# Edits to a minibinder against an Algoriphagus cupin

The starting binder covered an exposed β-strand edge and the adjoining sheet face of a cupin from Algoriphagus. Nothing was measured: all structures and effects on binding were computed.

Target sequence: MNDSELIKSLPQNIGSAIEYCHGSIVNKIILKQNTGNVTLSSFDIGNVQVYYFPFDHLIQVIEGNASVCIDKKWSTVEEGQIIISPAHVKHLVKANQRFKMLSTIIKSGYEDVRI

Starting minibinder, 80 residues: EIKIQIDITITDDDESSSKLFALEVDLDDDDLGGAPDENEMIEQIADEAQEAFKAYVKDSGLDLDDFSMTLNFFFDFDDD

The predicted pose of the binder on its target:
């Protein structure tokens, strides 16, 4: 039930909080709750990840740059930039070079509407 | 020659549960249309994987709008 892989109450350089792994994607949970999560990720070159969420997906590039496709439109998200993939829209992230990103999802805010 | 490992994670909207599925798909270069654009090939792979995921959710009696999907694949360069 650990809800974070970073030490709370300690300032940290987010870029150095995660390292690359050869041929792989590394994920570290920063915050995880029923209402949402924040994940820090590193992508080695050649990796592609496809997402479909019923929620908005905030991607913030911490280091390097990411090639992102939303609704058949490719964009390069540079270091220090963000992109938001709308809820219910399939999107892809491609590592033409290694990069690090912060991923944020908010899952709640409409629980009472279901009644 | 292209090996694709598809890892599908399903997260319940209101129960914070996740399931990881691994699908492996081998693609023939001929199936990709001769000299395919890399991005078009990636989009085609993603579309096929999403259709497989939708079929799985439907066969399981689940509602796609309540679940998240994450797929990962990697282009394995031959180092002959």
């Amino acid at each position: 039930m650990n809800d974070s892989e970073l030490i709370k109450s300690l300032p940290q350089n987010i870029g150095s909080a995660i390292e690359y792994c050869h041929g792989s994607i590394v994920n570290k949970i920063i915050l995880k709750q029923n209402t949402g999560n924040v994940t820090l990720s590193s992508f080695d070159i050649g990796n592609v990840q496809v997402y479909y969420f019923p929620f908005d997906h905030l991607i913030q590039v911490i280091e390097g740059n990411a090639s992102v496709c939303i609704d058949k439109k490719w964009s390069t998200v540079e270091e220090g930039q963000i992109i938001i993939s709308p809820a219910h829209v399939k999107h892809l992230v491609k590592a033409n070079q290694r990069f690090k990103m912060l991923s944020t999802i908010i899952k709640s805010g409409y629980e009472d509407v279901r009644i | 020659e292209i090996k694709i490992q598809i890892d599908i994670t399903i997260t319940d909207d209101d129960e914070s549960s996740s399931k990881l599925f691994a699908l492996e798909v081998d693609l023939d270069d001929d199936d990709l249309g001769g000299a395919p654009d890399e991005n078009e090939m990636i989009e085609q792979i993603a579309d096929e994987a999403q259709e497989a995921f939708k079929a799985y959710v439907k066969d399981s009696g689940l509602d796609l709008d309540d679940f998240s999907m994450t797929l990962n694949f990697f282009f394995d360069f031959d180092d002959d």

Binder strand 3 and the following loop paired with the backbone of target Gly46, Val48, Val50 and Tyr52. Binder helix 1 lay across target Val48, Val50 and Trp74, reaching Lys90 and Lys94. Each candidate was made from and compared with the working design, the best so far, and edits were carried forward only where stated.

## M69V

Binder Met69, in strand 3, met target Tyr52 through both backbone and side chain. The predicted outcome was a loss of affinity. Valine kept only the backbone hydrogen bond, probably being too short to reach the ring.

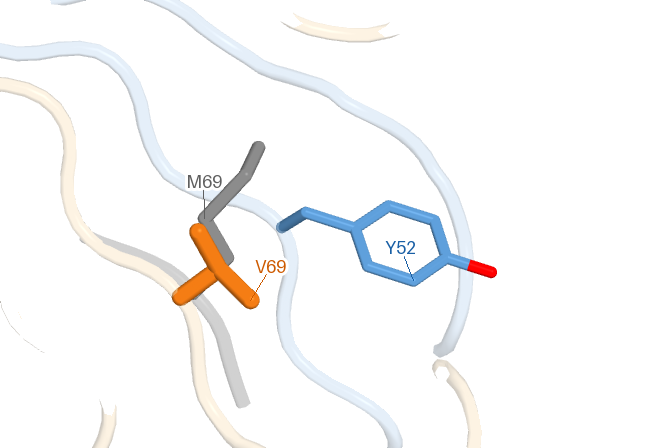
M69V beside target Tyr52, with the old side chain gray, the new one orange and target residues blue. Here and below, any dashes link polar atoms that lie close in one sampled model; a bond that most other predictions lack is treated as absent in the text.

## E43Q and A46K

In binder helix 1, Glu43 hydrogen-bonded to target Trp74 and Ala46 rested on target Val50. Set against the working design, this candidate was modelled as a far weaker binder. It could not be placed reliably. Lysine may have been too bulky for the alanine's site, although neither edit was tried alone.

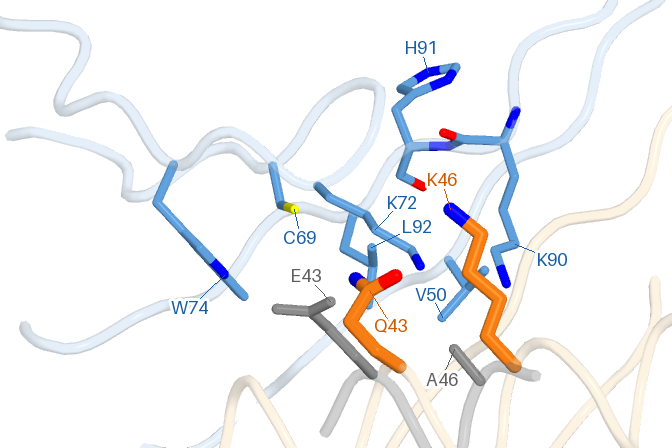
E43Q and A46K laid onto the earlier pose, near target Val50, Trp74, Lys90 and Leu92.

## F74S

Binder Phe74, in strand 3, lay against target Gly23, Gly46 and Asn47. With serine there, binding was expected to be comparable. Serine only grazed the latter two, suggesting that the ring contributed little.

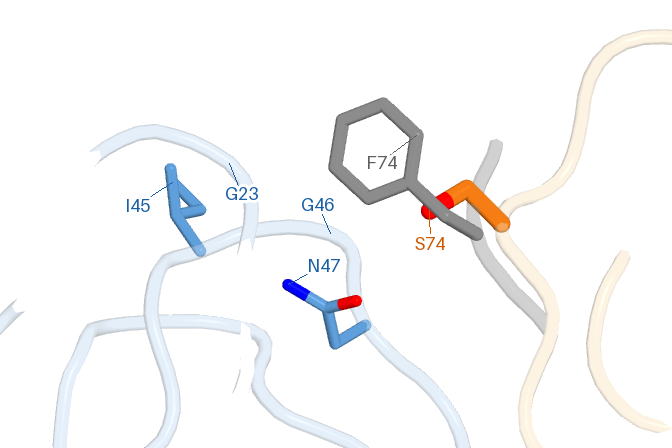
F74S with target Gly23, Gly46 and Asn47.

## F73Y

Binder Phe73, in strand 3, paired with the backbone of target Val48 and covered Val48 and Val50. Essentially no change in affinity was predicted. Tyrosine preserved these contacts, its hydroxyl apparently tolerated.

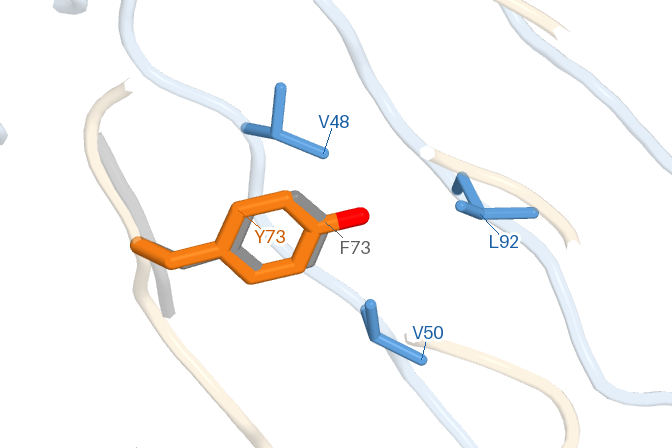
F73Y with target Val48, Val50 and Leu92.

## F74Q

Glutamine replaced binder Phe74 over target Gly23, Gly46 and Asn47. The candidate was computed to be a roughly equivalent binder. Glutamine still met target Gly23 and Asn47, again implying that an aromatic ring was unnecessary.

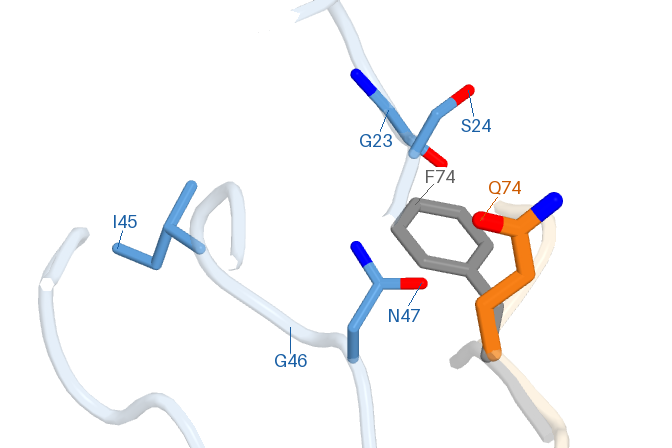
F74Q with target Gly23, Gly46 and Asn47.

## S16E

Binder Ser16, in strand 2, had no lasting contact with the target. With glutamate, binding was expected to be similar. A salt bridge formed to target Lys32, but competition from water may have limited its worth.

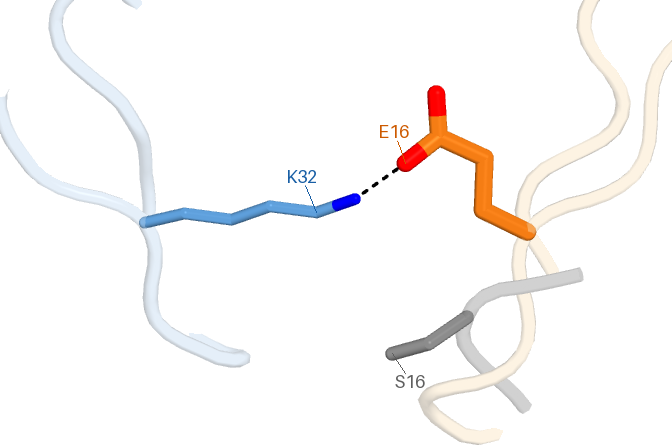
S16E near target Lys32, with the old binder laid onto the new pose.

## I42S

Binder Ile42, in helix 1, leaned on target Val48 and Lys94. The prediction was a gain of affinity, and I42S was carried forward. Serine itself made only faint contact, but binder Glu38 now lay against target Lys94, and binder Glu43 against target Cys69 and Trp74. The smaller side chain plausibly let the helix settle more snugly.

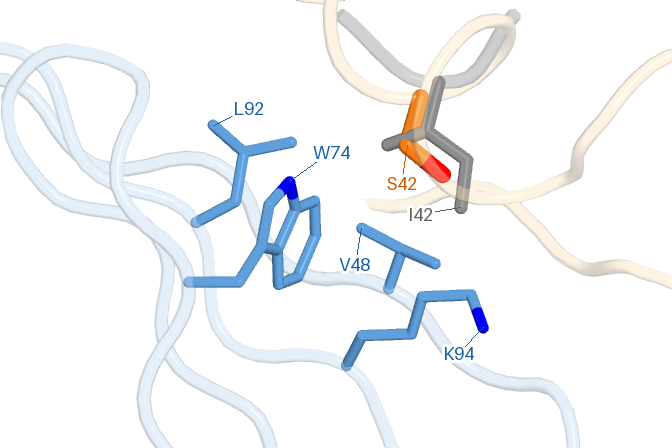
I42S with target Val48, Trp74, Leu92 and Lys94.

## D47W

Binder Asp47, in helix 1, formed salt bridges with target Lys72 and Lys90. The tryptophan candidate was modelled as a weaker binder than the working design. The indole merely brushed target Lys90, and losing the charge that matched both lysines probably explained the decline.

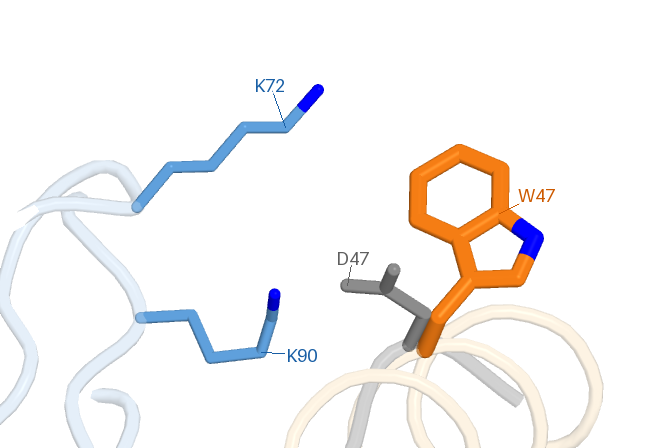
D47W with target Lys72 and Lys90.

## Q50F

Binder Gln50, in helix 1, rested against target Lys90. With phenylalanine, comparable binding was expected. The ring kept that contact and reached target Tyr52, but binder Met69 left Tyr52, so the changes may have cancelled.

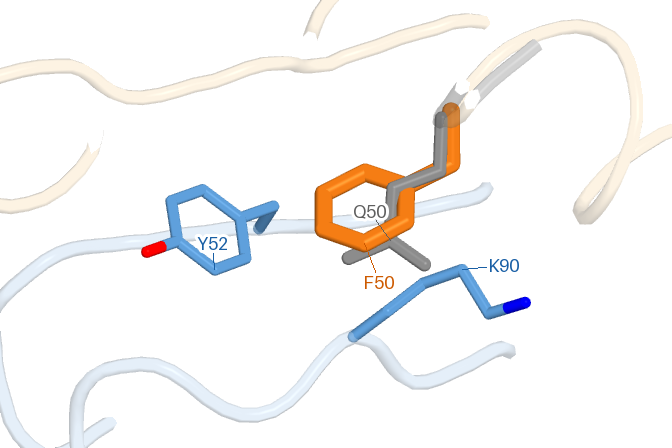
Q50F with target Tyr52 and Lys90.

## L71R

Binder Leu71, in strand 3, covered target Val50 and hydrogen-bonded through its backbone to target Gln49 and Val50. A loss of affinity was predicted. The binder shifted, and arginine bonded instead to target Ser24 and Ile25. A long, charged side chain probably suited the nonpolar site poorly.

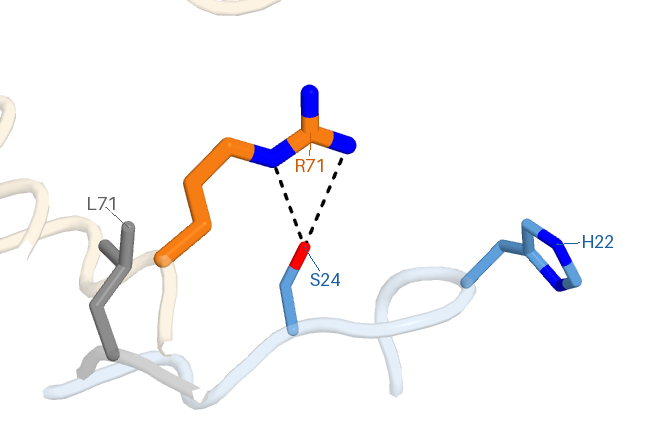
L71R near target His22 and Ser24, with the old binder laid onto the new pose.

## E38L and F75H

Binder Glu38, in helix 1, formed a salt bridge with target Lys94, while binder Phe75, just beyond strand 3, touched target Val48 and Lys94. The candidate was computed to bind about as well as the working design. Leucine scarcely reached the lysine, and histidine kept only the backbone bond to target Gly46. The contacts did not explain why these losses cost so little.

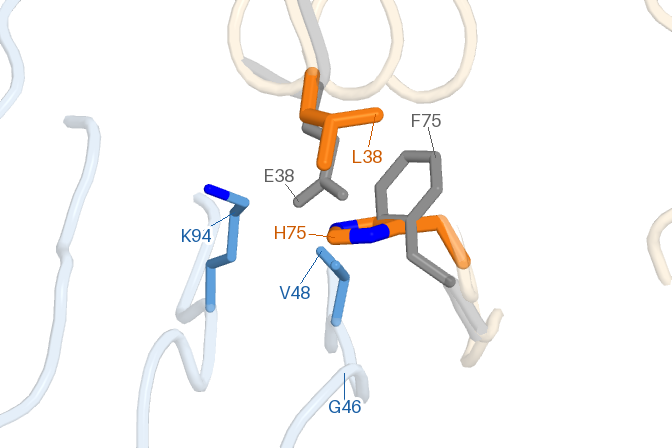
E38L and F75H with target Gly46, Val48 and Lys94.

## D47E and F67L

Binder Asp47 bridged target Lys72 and Lys90, and binder Phe67, in strand 3, skimmed target Tyr52 and Pro54. With both edits, binding was expected to be comparable. Glutamate retained the bridge to target Lys90, leucine remained marginal, and binder Asp14 gained a bridge to target Lys107. Conserving the negative charge may have sufficed.

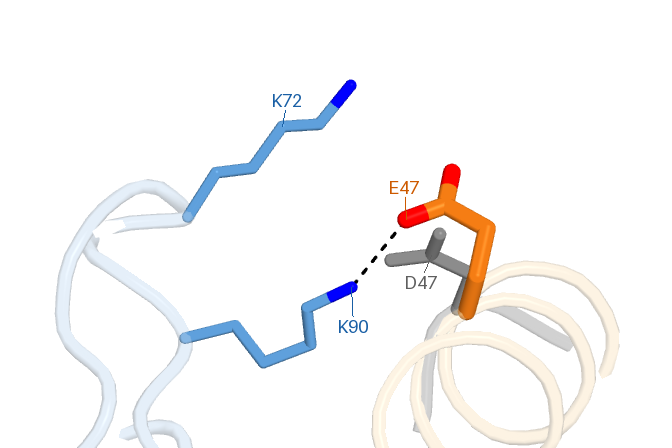
D47E with target Lys72 and Lys90.

## D13Y

Binder Asp13, in a loop, made only glancing contact with target Asn34. The predicted outcome was a gain of affinity, and D13Y joined the working design. Tyrosine lay along target Lys107 and bonded to it through the backbone, while binder Glu15 gained polar contacts with target Lys32, Asn37 and Lys107. The ring probably helped anchor the loop.

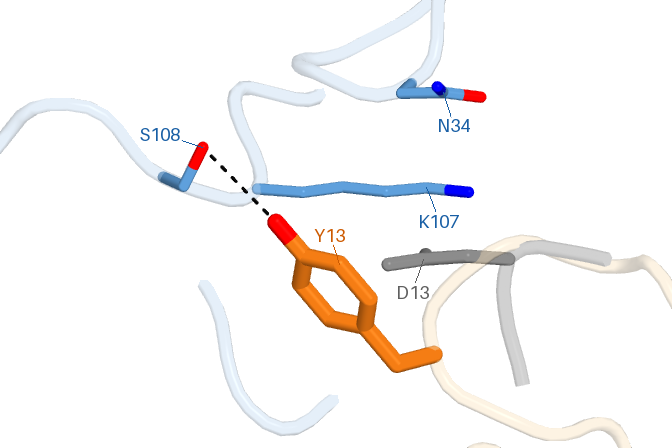
D13Y with target Asn34, Lys107 and Ser108.

## D14K and F67V

Binder Asp14, in the same loop, had no stable target partner, and binder Phe67 skimmed target Tyr52 and Pro54. This candidate was modelled as a stronger binder, and both edits were kept. Binder Lys14, Tyr13 and Asp65 now engaged target Tyr110, and the binder tyrosine also reached target Pro54, although some of the loop's polar contacts disappeared. Valine stayed peripheral. Closer loop packing may have helped, but neither edit could be credited alone.

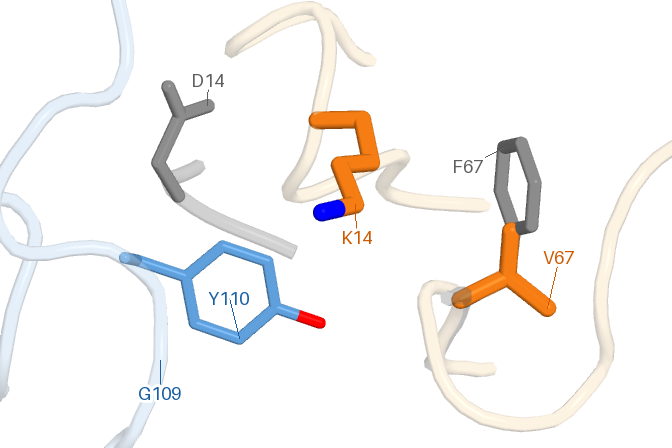
D14K and F67V with target Gly109 and Tyr110, the old binder laid onto the new pose.

## S18P and F75A

Binder Ser18, in strand 2, made no persistent target contact, whereas binder Phe75 touched target Val48 and Lys94. With these edits, poorer binding was expected. Proline gained no partner, and alanine kept only the backbone bond to target Gly46. The histidine candidate had tolerated the same contact loss, so proline may have disturbed its strand, though alanine's small size could also have mattered.

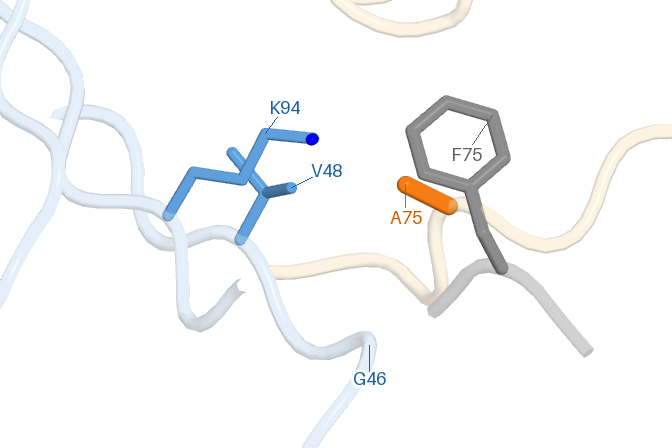
F75A with target Gly46, Val48 and Lys94.

## A46I and M69E

Binder Ala46 nestled among target Val50, Lys90 and Leu92, and binder Met69 lay on target Tyr52. A large loss of affinity was predicted. Isoleucine lost the lysine contact. Glutamate kept the backbone pairing but left the tyrosine ring and bridged to target Lys90, which lost its bridge to binder Asp47. Crowding, misplaced charge or both may have been responsible.

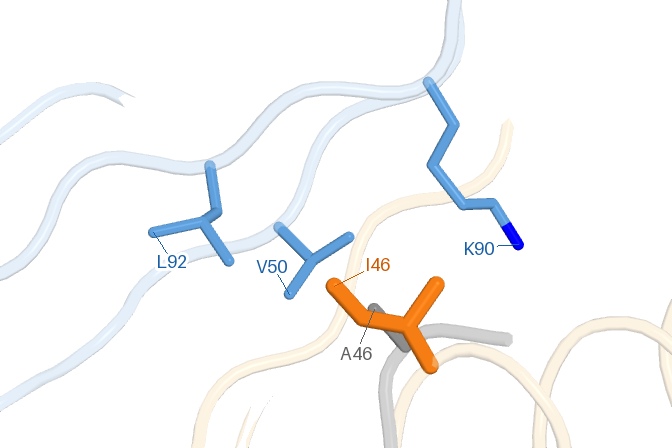
A46I with target Val50, Lys90 and Leu92.

## L71A

Alanine replaced binder Leu71 over target Val50. The candidate was computed to be about equivalent to the working design. Backbone pairing with that valine survived, and binder Met69 now touched it, perhaps compensating for the missing leucine.

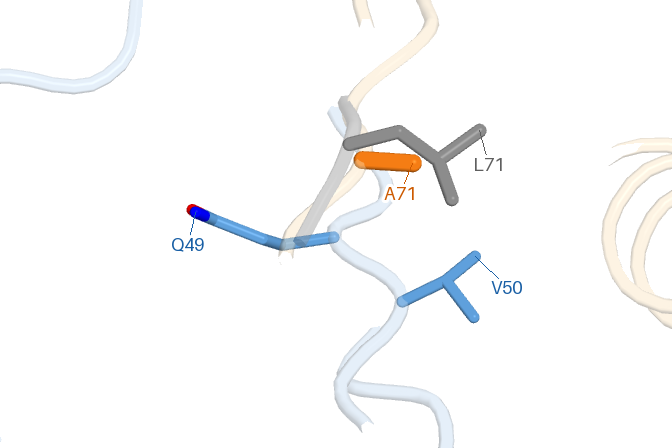
L71A with target Gln49 and Val50.

## Y13Q and Q50K

Binder Tyr13 contacted target Pro54, Phe55, Lys107 and Tyr110, and binder Gln50 met target Lys90. With both edits, binding was expected to be poorer. Glutamine touched target Phe55 and hydrogen-bonded to Lys107 but lost Pro54 and Tyr110, while lysine lay against target Tyr52 and Lys90. Reduced aromatic packing or repulsion between lysines could have contributed.

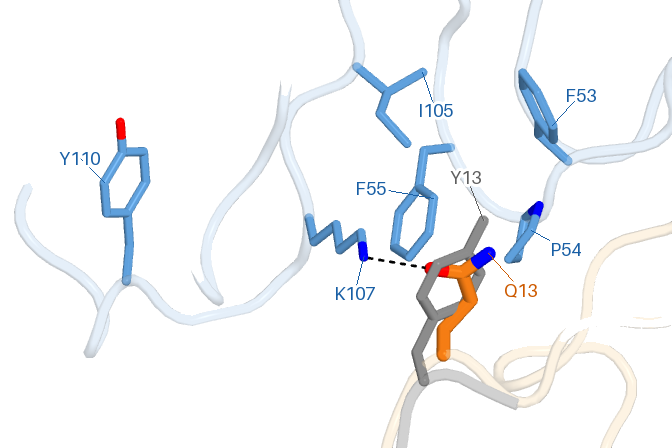
Y13Q with target Pro54, Phe55, Lys107 and Tyr110.

## T70E

Binder Thr70, in strand 3, touched target Phe53. No appreciable change in affinity was predicted. Glutamate additionally reached target Tyr51, a contact that apparently added little.

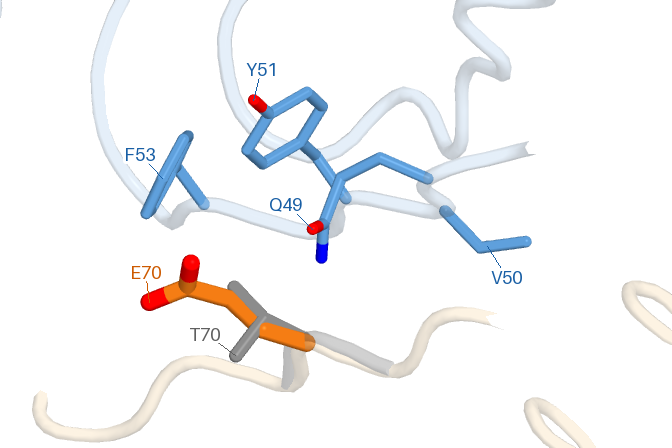
T70E with target Tyr51 and Phe53.

## The final design and the target's preferences

The best design carried D13Y, D14K, I42S and F67V and was predicted to bind far better than the starting design, with a confidently modelled interface.

Final sequence: EIKIQIDITITDYKESSSKLFALEVDLDDDDLGGAPDENEMSEQIADEAQEAFKAYVKDSGLDLDDVSMTLNFFFDFDDD

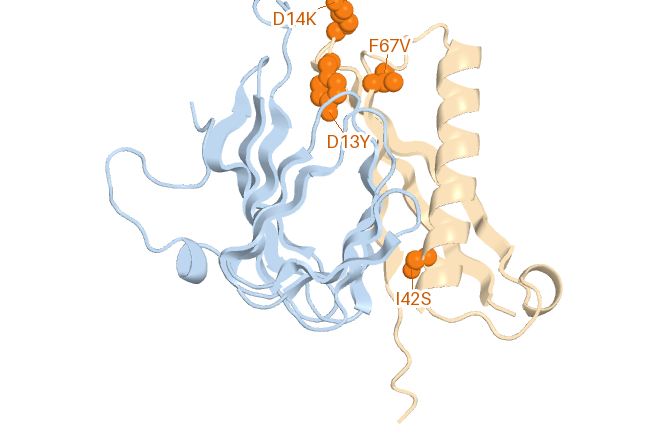
The final complex, with the target pale blue, the binder pale orange and side chains differing from the start as orange spheres.

The predictions favored a binder whose positions 69, 71, 73 and 75 paired by backbone with the target's strand edge. Methionine suited binder position 69 beside target Tyr52, leucine or alanine suited 71, and phenylalanine or tyrosine suited 73. Binder positions 70 and 74 accepted polar side chains.

Along the binder helix, they favored serine over isoleucine at 42, an acid at 47 facing target Lys90, and probably alanine at 46. In the binder loop, they favored tyrosine at 13 against target Pro54, Phe55, Lys107 and Tyr110, along with lysine at 14, tested only together with valine at 67.

Binder edits to avoid, by prediction, were valine at 69, arginine at 71 and tryptophan at 47. Paired edits also cast suspicion on bulk at 46, negative charge at 69 and proline within strand 2.